Biochemist: The starting design is an antibody Fv against a 2Fe-2S ferredoxin-type domain-containing protein.

Target: MPNLVVQNLANRVVKVAQGQTLLKALQADYIDWMHACGAKGRCTTCRLVVVEGLQHFGPLTESEEKCRAKGRLNDNERLACQCTLTGGDAIGLVPEQTKLPHLTYTD

Starting design: VH: QVQLVQSGAEVKKPGASVKVSCKASGYTFTKYAMHWVRQAPGQGLEWMGYIYPKVGVTKYNEKFKGKATMTSDTSASTAYMELSSLRSDDTAVYYCARRQINLYKLDYWGQGTTVTVSS VL: DIVMTQSPSTLSASVGDRVTITCKASQSDFEVLAWYQQKPGKAPKLLISDADDLESGVPSRFSGSGSGTEFTLTISSLQPDDFATYFCQQFYGFLWTFGQGTKLEIK

Backbone model:
């Protein structure tokens, strides 16, 4: 079972089941994560900046491809509501623009 | 089932202050942010800011910093907004509206509180 | 610094007409845009979230569309109950920005 480490949330370790989106895994650990559109892949507020392990993610979804085509999702970013971990562990961080005001980040 | 009930209309003189209340029921008060939105007579909606009662964090529209103070009483499931140093252009209807903390939409609104500032 | 501009400011139409209200954002942002209806003397009511997602209990004659910087609200067959002012609202960076409103007058 792959681990996601959220670097700027005090290196919080989240277990990600096969086929589970990162957002579902975060929610299962009671980690507040912005997903303004309700996890529909129509916004990028749920995006994760991937620091390490990008090759371990499942394929881009159609929603993610659309966001990239519009210049709203960078090559090192994945939508937490859309993406999965299939090939191993990853390290990511919460982007500055989507940090929740009530949480404390360690960067 | 979800209800936001605001305090009654207020008539104030310039220089006074007013504190509007918004009592919530039908949901877990600490799981939602409470927003305040104003509407001057014949005008559109203007976002003022919010409070997240669980931790007491506030965020204000810069226009209303120093004018508005948002607080809450978790034990009473009530949010408050205080306006200070009232002027005639503070005359408006003031609404509370709730937001799930991870979302953006304002899904339930209070009935509004009319504040009239006249000399 | 997002400015939301609605057009038209006032719209007169007859029962049964198809009407369209436009909302333009000054910046291209995510498709995280809501539409509200406000009847005279009443609080606003959320109609549509995420540009095109009808809220529960909203009549199917209402629809939303759009992407990028331009969004529309359509009422396919105007009813007397639809006399109201309509506001779009965008979210970006923990700022909520409303359009100036469109007053729909039914003759």
């Amino acid at each position: 079972m792959p681990n996601l480490v959220v670097q700027n949330l005090a290196n919080r370790v989240v277990k990600v089941a096969q086929g589970q989106t990162l957002l579902k895994a975060l929610q299962a650990d009671y980690i507040d994560w912005m997903h303004a559109c309700g996890a529909k892949g129509r916004c990028t507020t749920c995006r994760l900046v991937v620091v390490e392990g990008l090759q371990h993610f499942g394929p881009l979804t159609e929603s993610e491809e659309k966001c990239r085509a519009k210049g709203r999702l960078n090559d090192n970013e994945r939508l937490a509501c859309q993406c999965t971990l299939t090939g191993g562990d990853a390290i990511g961080l919460v982007p500055e623009q989507t940090k929740l005001p009530h949480l404390t980040y360690t960067d | 089932q979800v209800q936001l009930v605001q305090s009654g209309a207020e008539v104030k003189k310039p220089g006074a202050s007013v504190k509007v209340s918004c009592k919530a029921s039908g949901y877990t008060f600490t799981k939602y942010a409470m927003h305040w939105v104003r509407q001057a007579p014949g005008q559109g909606l203007e976002w003022m800011g919010y409070i997240y009662p669980k931790v007491g964090v506030t965020k204000y529209n810069e226009k209303f910093k120093g004018k508005a103070t948002m607080t809450s009483d978790t034990s009473a499931s009530t949010a408050y907004m205080e306006l200070s140093s009232l002027r005639s252009d503070d005359t408006a209807v003031y609404y509370c509206a709730r937001r799930q903390i991870n979302l953006y939409k304002l899904d339930y609104w209070g009935q509004g509180t009319t504040v009239t500032v006249s000399s | 610094d997002i400015v939301m501009t609605q057009s038209p400011s006032t719209l007169s139409a007859s029962v049964g007409d198809r009407v369209t209200i436009t909302c333009k954002a000054s910046q291209s942002d995510f498709e995280v845009l809501a539409w509200y209806q406000q009847k005279p003397g009443k609080a606003p009511k959320l109609l549509i979230s995420d540009a095109d997602d009808l809220e529960s209990g909203v009549p199917s004659r209402f629809s939303g569309s759009g992407s990028g910087t331009e969004f529309t609200l359509t009422i396919s067959s105007l009813q007397p109950d639809d006399f109201a002012t309509y506001f779009c609202q965008q979210f970006y960076g923990f700022l909520w920005t409303f359009g100036q409103g469109t007053k729909l007058e039914i003759k």

How does it sit?

Structural biologist: All structures and effects here are model predictions, untested by experiment. Numbering is sequential along each chain; I call antibody residues heavy or light, and the rest are the target's. The heavy loops cover His35, Ala36, Pro101 and His102. The light chain rests against Met34 and Cys43 through Thr45, with carboxylates meeting Lys40, Arg42 and Lys70. This design is our initial reference.

Biochemist: Should light Phe91→Lys go into affinity maturation?

Structural biologist: No; it is predicted to undermine binding badly. The ring lies against Met34 and Ala36, and the mutant cannot be placed reliably. That nonpolar patch probably tolerates a charge poorly.

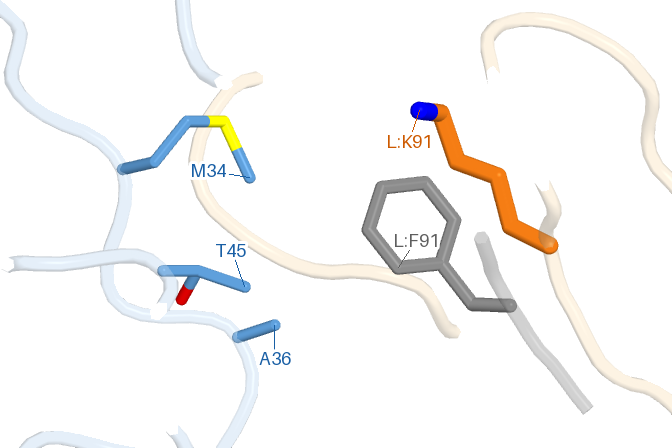
Light Phe91→Lys, with the old side chain gray, the new one orange, and target Met34, Ala36 and Thr45 blue. Dashes in these pictures mark polar contacts in a single prediction; only those that persist from model to model count as bonds in the text.

Biochemist: How would you categorise heavy Tyr50→Asn + light Phe30→Tyr + light Val32→Ile?

Structural biologist: Affinity-neutral, as modelled, so the reference stays. Light Tyr30 only grazes Thr44 and Arg72, where phenylalanine packs, and light Ser28 loses its hydrogen bond to Arg72. Light Ile32 keeps Ala36 and Cys43, while heavy Asn50 gives up only a marginal touch on Pro101. The lost contacts may be worth little.

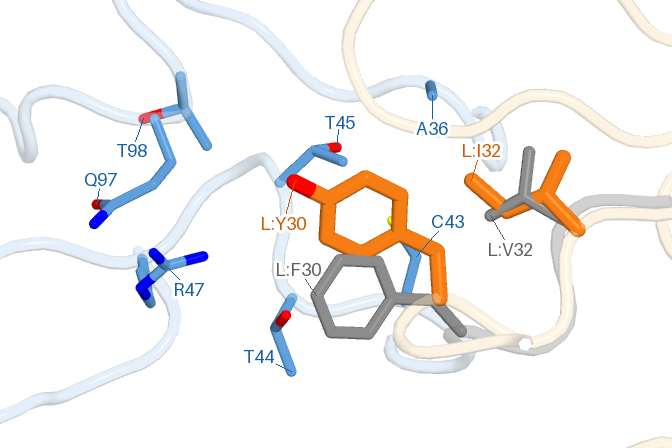
Light Phe30→Tyr + light Val32→Ile near Ala36, Cys43, Thr44 and Thr45.

Biochemist: What affinity change is expected for heavy Leu103→Phe + light Asp29→Gly + light Val32→Leu?

Structural biologist: A predicted decrease. Heavy Phe103 trades Ala36 for Gly38, and light positions 28 and 29 release Arg72, although light Glu31 gains a salt bridge to it. Light Leu32 keeps valine's partners, but light Phe30 loses Thr44 and light Phe91 loses Ala36. No single mutation can be blamed.

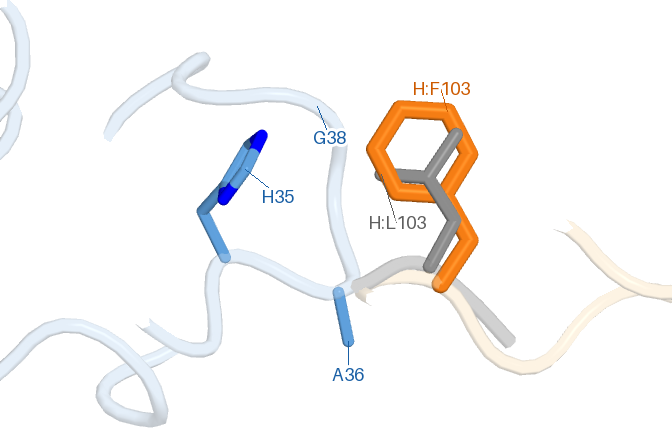
Heavy Leu103→Phe beside His35, Ala36 and Gly38.

Biochemist: With light Asp50→Trp, is binding tightened or loosened?

Structural biologist: Loosened, by the prediction. The aspartate touches Cys37 and pairs with Lys40; the mutant has no dependable placement. Losing the charge, adding bulk, or both could be responsible.

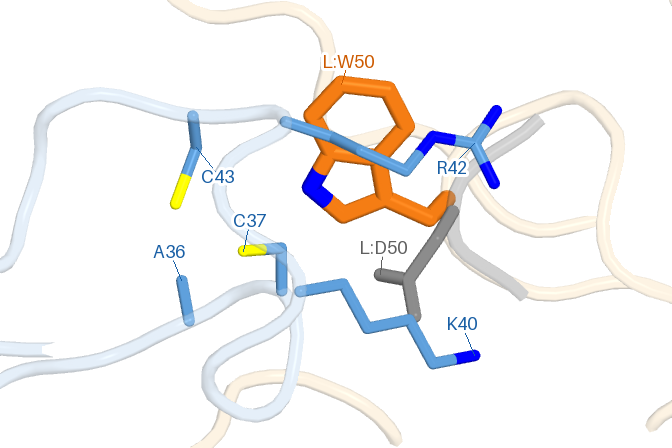
Light Asp50→Trp near Cys37, Lys40 and Arg42.

Biochemist: Your verdict on heavy Lys31→Ser + light Asp29→Ile + light Phe30→Met: tighter, looser or the same?

Structural biologist: Far looser, as computed. In the reference, light Asp29 has a backbone hydrogen bond to Arg72, light Phe30 covers Cys43 through Thr45 and Arg72, and heavy Lys31 has no lasting contact. That points toward the light mutations, but the mutant's geometry is too uncertain to tell.

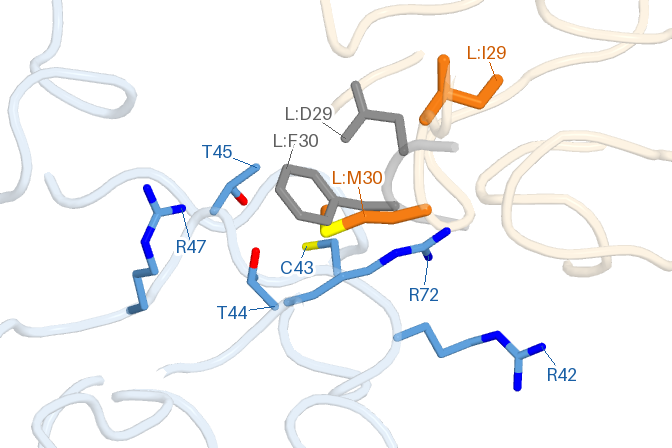
Light Phe30→Met + light Asp29→Ile, overlaid on the reference pose near Cys43, Thr44 and Arg72.

Biochemist: Should we take forward heavy Leu103→Gln + light Asp29→Val + light Val32→Leu?

Structural biologist: No; predicted binding falls sharply, and no trustworthy arrangement emerges. Polar glutamine may suit the leucine's place against His35 and Ala36 poorly, and the branched light Val29 may disturb the loop at Arg72.

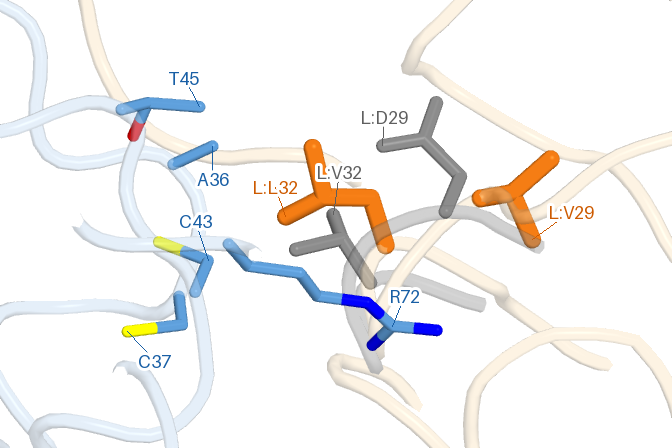
Light Val32→Leu + light Asp29→Val, overlaid on the reference pose near Ala36, Cys43 and Arg72.

Biochemist: Which category fits heavy Asn102→Thr?

Structural biologist: Affinity-enhancing in the model, and it becomes the reference. Threonine keeps the packing and backbone hydrogen bond with His35, adds a backbone bond to Ala36, and reaches Asp32 and Trp33. Its branched side chain may steady the loop while filling space. Elsewhere, Arg72 exchanges its bond with light Ser28 for packing against light Asp29.

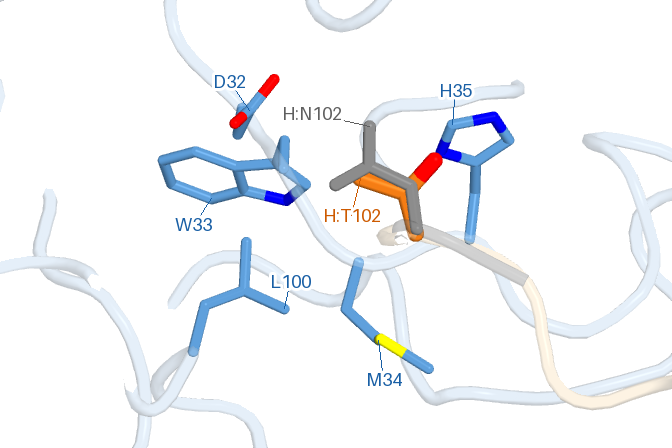
Heavy Asn102→Thr beside Asp32, Trp33 and His35.

Biochemist: What change do you expect from light Phe30→Asp + light Val32→Leu + light Asp53→Ser?

Structural biologist: An increase in computed affinity, so all three join the reference. Light Phe30 has no stable contact in the preceding model, whereas aspartate meets Cys43 and hydrogen-bonds to Thr44's backbone and side chain, donors well suited to a carboxylate. Light Leu32 adds Ala36 to its Cys43 contact, and light Ser53 swaps the Lys40 salt bridge for a hydrogen bond to Arg42. Some packing is lost elsewhere, and the credit cannot be divided.

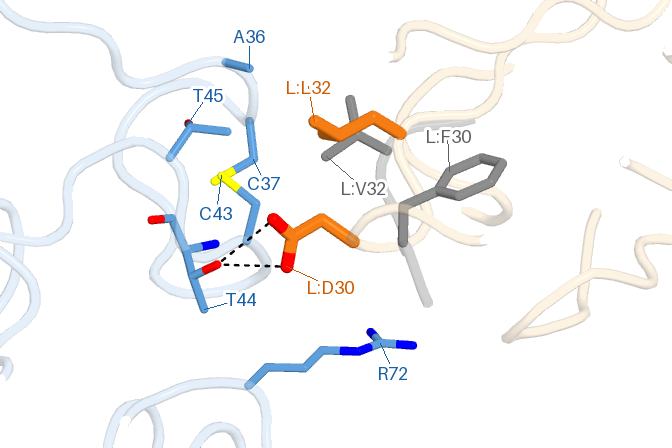
Light Val32→Leu + light Phe30→Asp near Ala36, Cys43 and Thr44.

Biochemist: Does heavy Val57→Gln + heavy Ile101→Val + light Asp30→Glu tighten or loosen binding?

Structural biologist: It is predicted to tighten it, making this the reference. Light Glu30 retains the Thr44 bonds, adds Thr45 and forms a salt bridge with Arg47, plausibly through its longer reach. Heavy Gln57 adds Pro101, heavy Val101 keeps His102, and light Asp29 makes its backbone bond to Arg72 again. Any of the mutations may contribute.

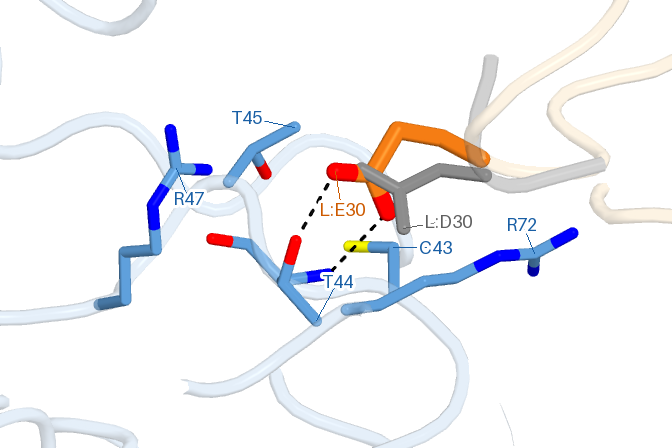
Light Asp30→Glu beside Thr44, Thr45 and Arg47.

Biochemist: What is the verdict on light Glu30→Ser + light Glu31→Gln + light Asp50→Tyr?

Structural biologist: Much looser, as modelled. Removing these carboxylates costs the salt bridges to Arg47, Lys70, Arg72 and Lys40, plus the Thr44 bonds. Light Tyr50 hydrogen-bonds to the backbones of Arg42 and Cys43, but that apparently cannot replace charge pairing on this basic surface.

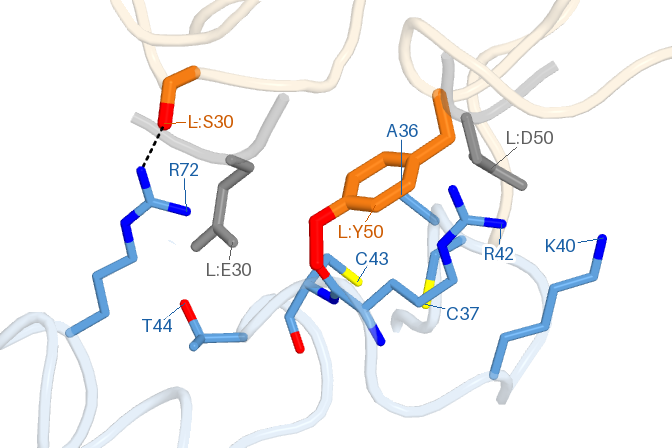
Light Asp50→Tyr + light Glu30→Ser near Lys40, Arg42, Cys43 and Thr44.

Biochemist: Does heavy Thr102→Ile belong in affinity maturation?

Structural biologist: No; it is expected to weaken binding greatly. Isoleucine still touches His35 but loses the backbone bond there, along with Asp32 and Trp33. Both residues are branched, so branching alone is insufficient. Since asparagine also supports that bond, small size or polarity probably matters.

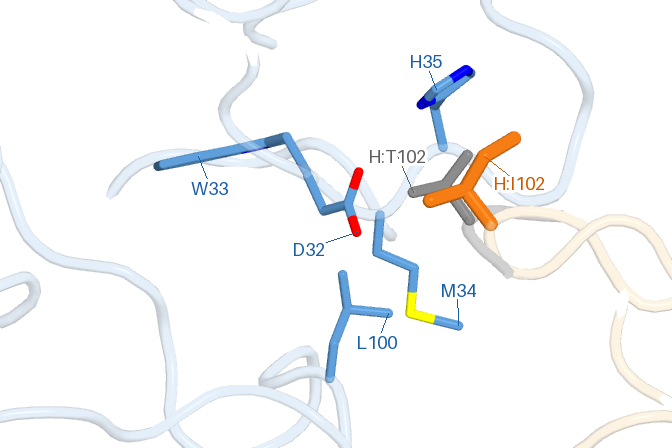
Heavy Thr102→Ile beside Asp32, Trp33 and His35.

Biochemist: How do you classify heavy Tyr52→Gln + light Leu32→Val + light Asp50→Phe?

Structural biologist: Strongly affinity-reducing, by prediction. Light Phe50 spreads over Ala36 through Gly38 but cannot pair electrostatically with Lys40. The shorter light Val32 loses Cys37 and Cys43. Heavy Gln52 still meets His102, though heavy Gln57 no longer does. These losses may add up.

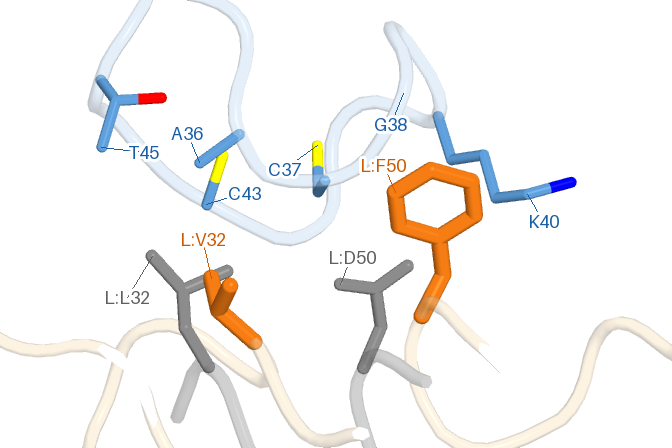
Light Asp50→Phe + light Leu32→Val near Ala36, Cys37, Lys40 and Cys43.

Biochemist: How should affinity change with heavy Tyr52→Ser?

Structural biologist: A large decrease is predicted. Tyrosine rests against His102, while serine hardly reaches it, and light Glu31 also loses its Arg72 bridge. Heavy Val55 picks up His102, yet seems a poor substitute for the ring.

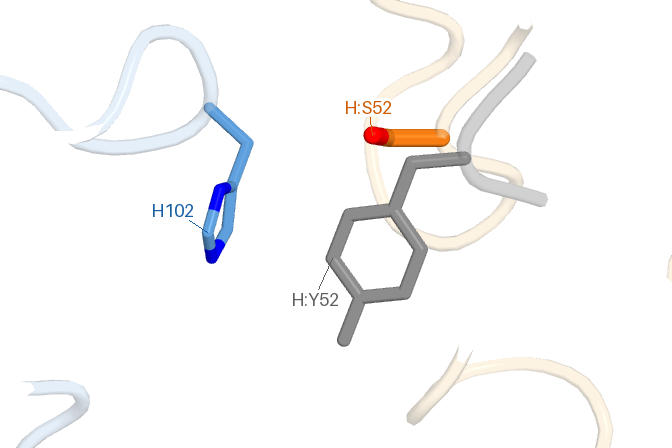
Heavy Tyr52→Ser beside His102.

Biochemist: With heavy Tyr52→Thr + heavy Leu103→Val + light Asp29→Ile, is binding tightened or loosened?

Structural biologist: Greatly loosened, as computed. The original residues engage His102, His35 with Ala36, and Arg72, respectively. Shorter heavy side chains might leave gaps, but without a credible bound structure, contacts cannot settle the cause.

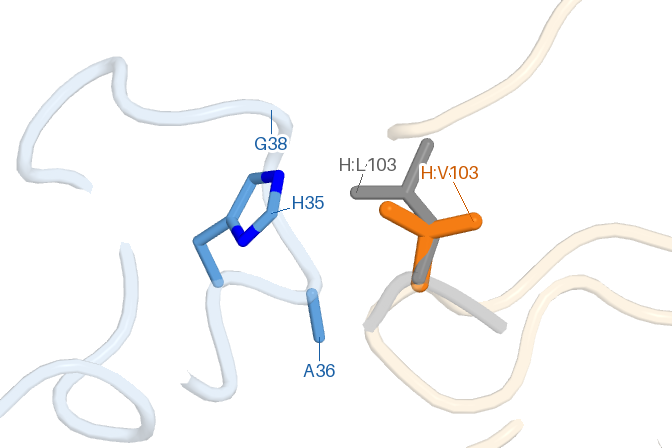
Heavy Leu103→Val beside His35, Ala36 and Gly38.

Biochemist: Tighter, looser or the same for heavy Gln57→Val + heavy Arg99→Gln + light Glu30→Met?

Structural biologist: Far looser in the model. Light Met30 merely brushes the site where glutamate bonds to Thr44 and Arg47, suggesting length cannot replace the carboxylate. Heavy Val57 also loses His102. Heavy position 99 has no persistent target contact either way, though an indirect effect is possible.

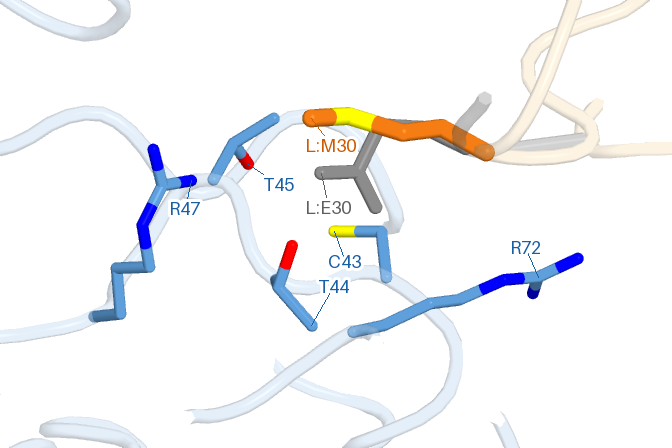
Light Glu30→Met beside Thr44, Thr45 and Arg47.

Biochemist: Which design is best overall?

Structural biologist: The one carrying heavy Val57→Gln + heavy Ile101→Val + heavy Asn102→Thr + light Phe30→Glu + light Val32→Leu + light Asp53→Ser. Its predicted binding is far better than the start's, with a confidently modelled interface.

Final design: VH: QVQLVQSGAEVKKPGASVKVSCKASGYTFTKYAMHWVRQAPGQGLEWMGYIYPKVGQTKYNEKFKGKATMTSDTSASTAYMELSSLRSDDTAVYYCARRQVTLYKLDYWGQGTTVTVSS VL: DIVMTQSPSTLSASVGDRVTITCKASQSDEELLAWYQQKPGKAPKLLISDADSLESGVPSRFSGSGSGTEFTLTISSLQPDDFATYFCQQFYGFLWTFGQGTKLEIK

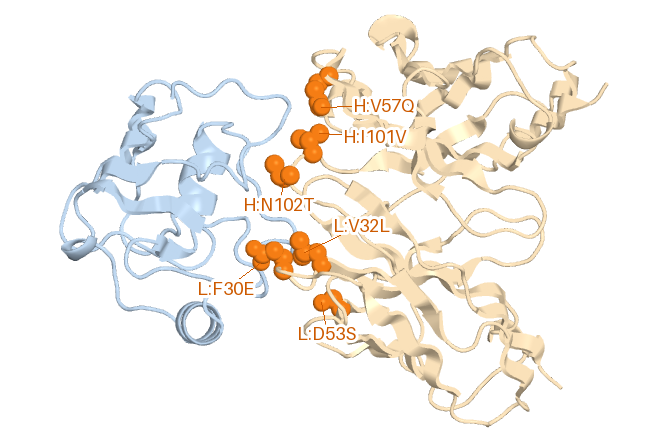
The final complex, with the target pale blue, the binder pale orange and side chains that differ from the start as orange spheres.

Biochemist: So what does this target want from a binder?

Structural biologist: The predictions favor a small, polar threonine at heavy 102 against Asp32, Trp33 and His35, aromatic rings at heavy 52 against His102 and light 91 against Met34, and aspartate at light 50 facing Lys40. Single mutations support each of these.

Less directly, combined mutations favor glutamate at light 30 for Thr44 and Arg47, retaining light Asp29 and light Glu31 near Arg72, and leucines at heavy 103 and light 32 around Ala36. The models argue against replacing the acids at light 30 and 50 with uncharged residues, shrinking heavy 52, putting lysine at light 91, or making heavy 102 larger and more hydrophobic.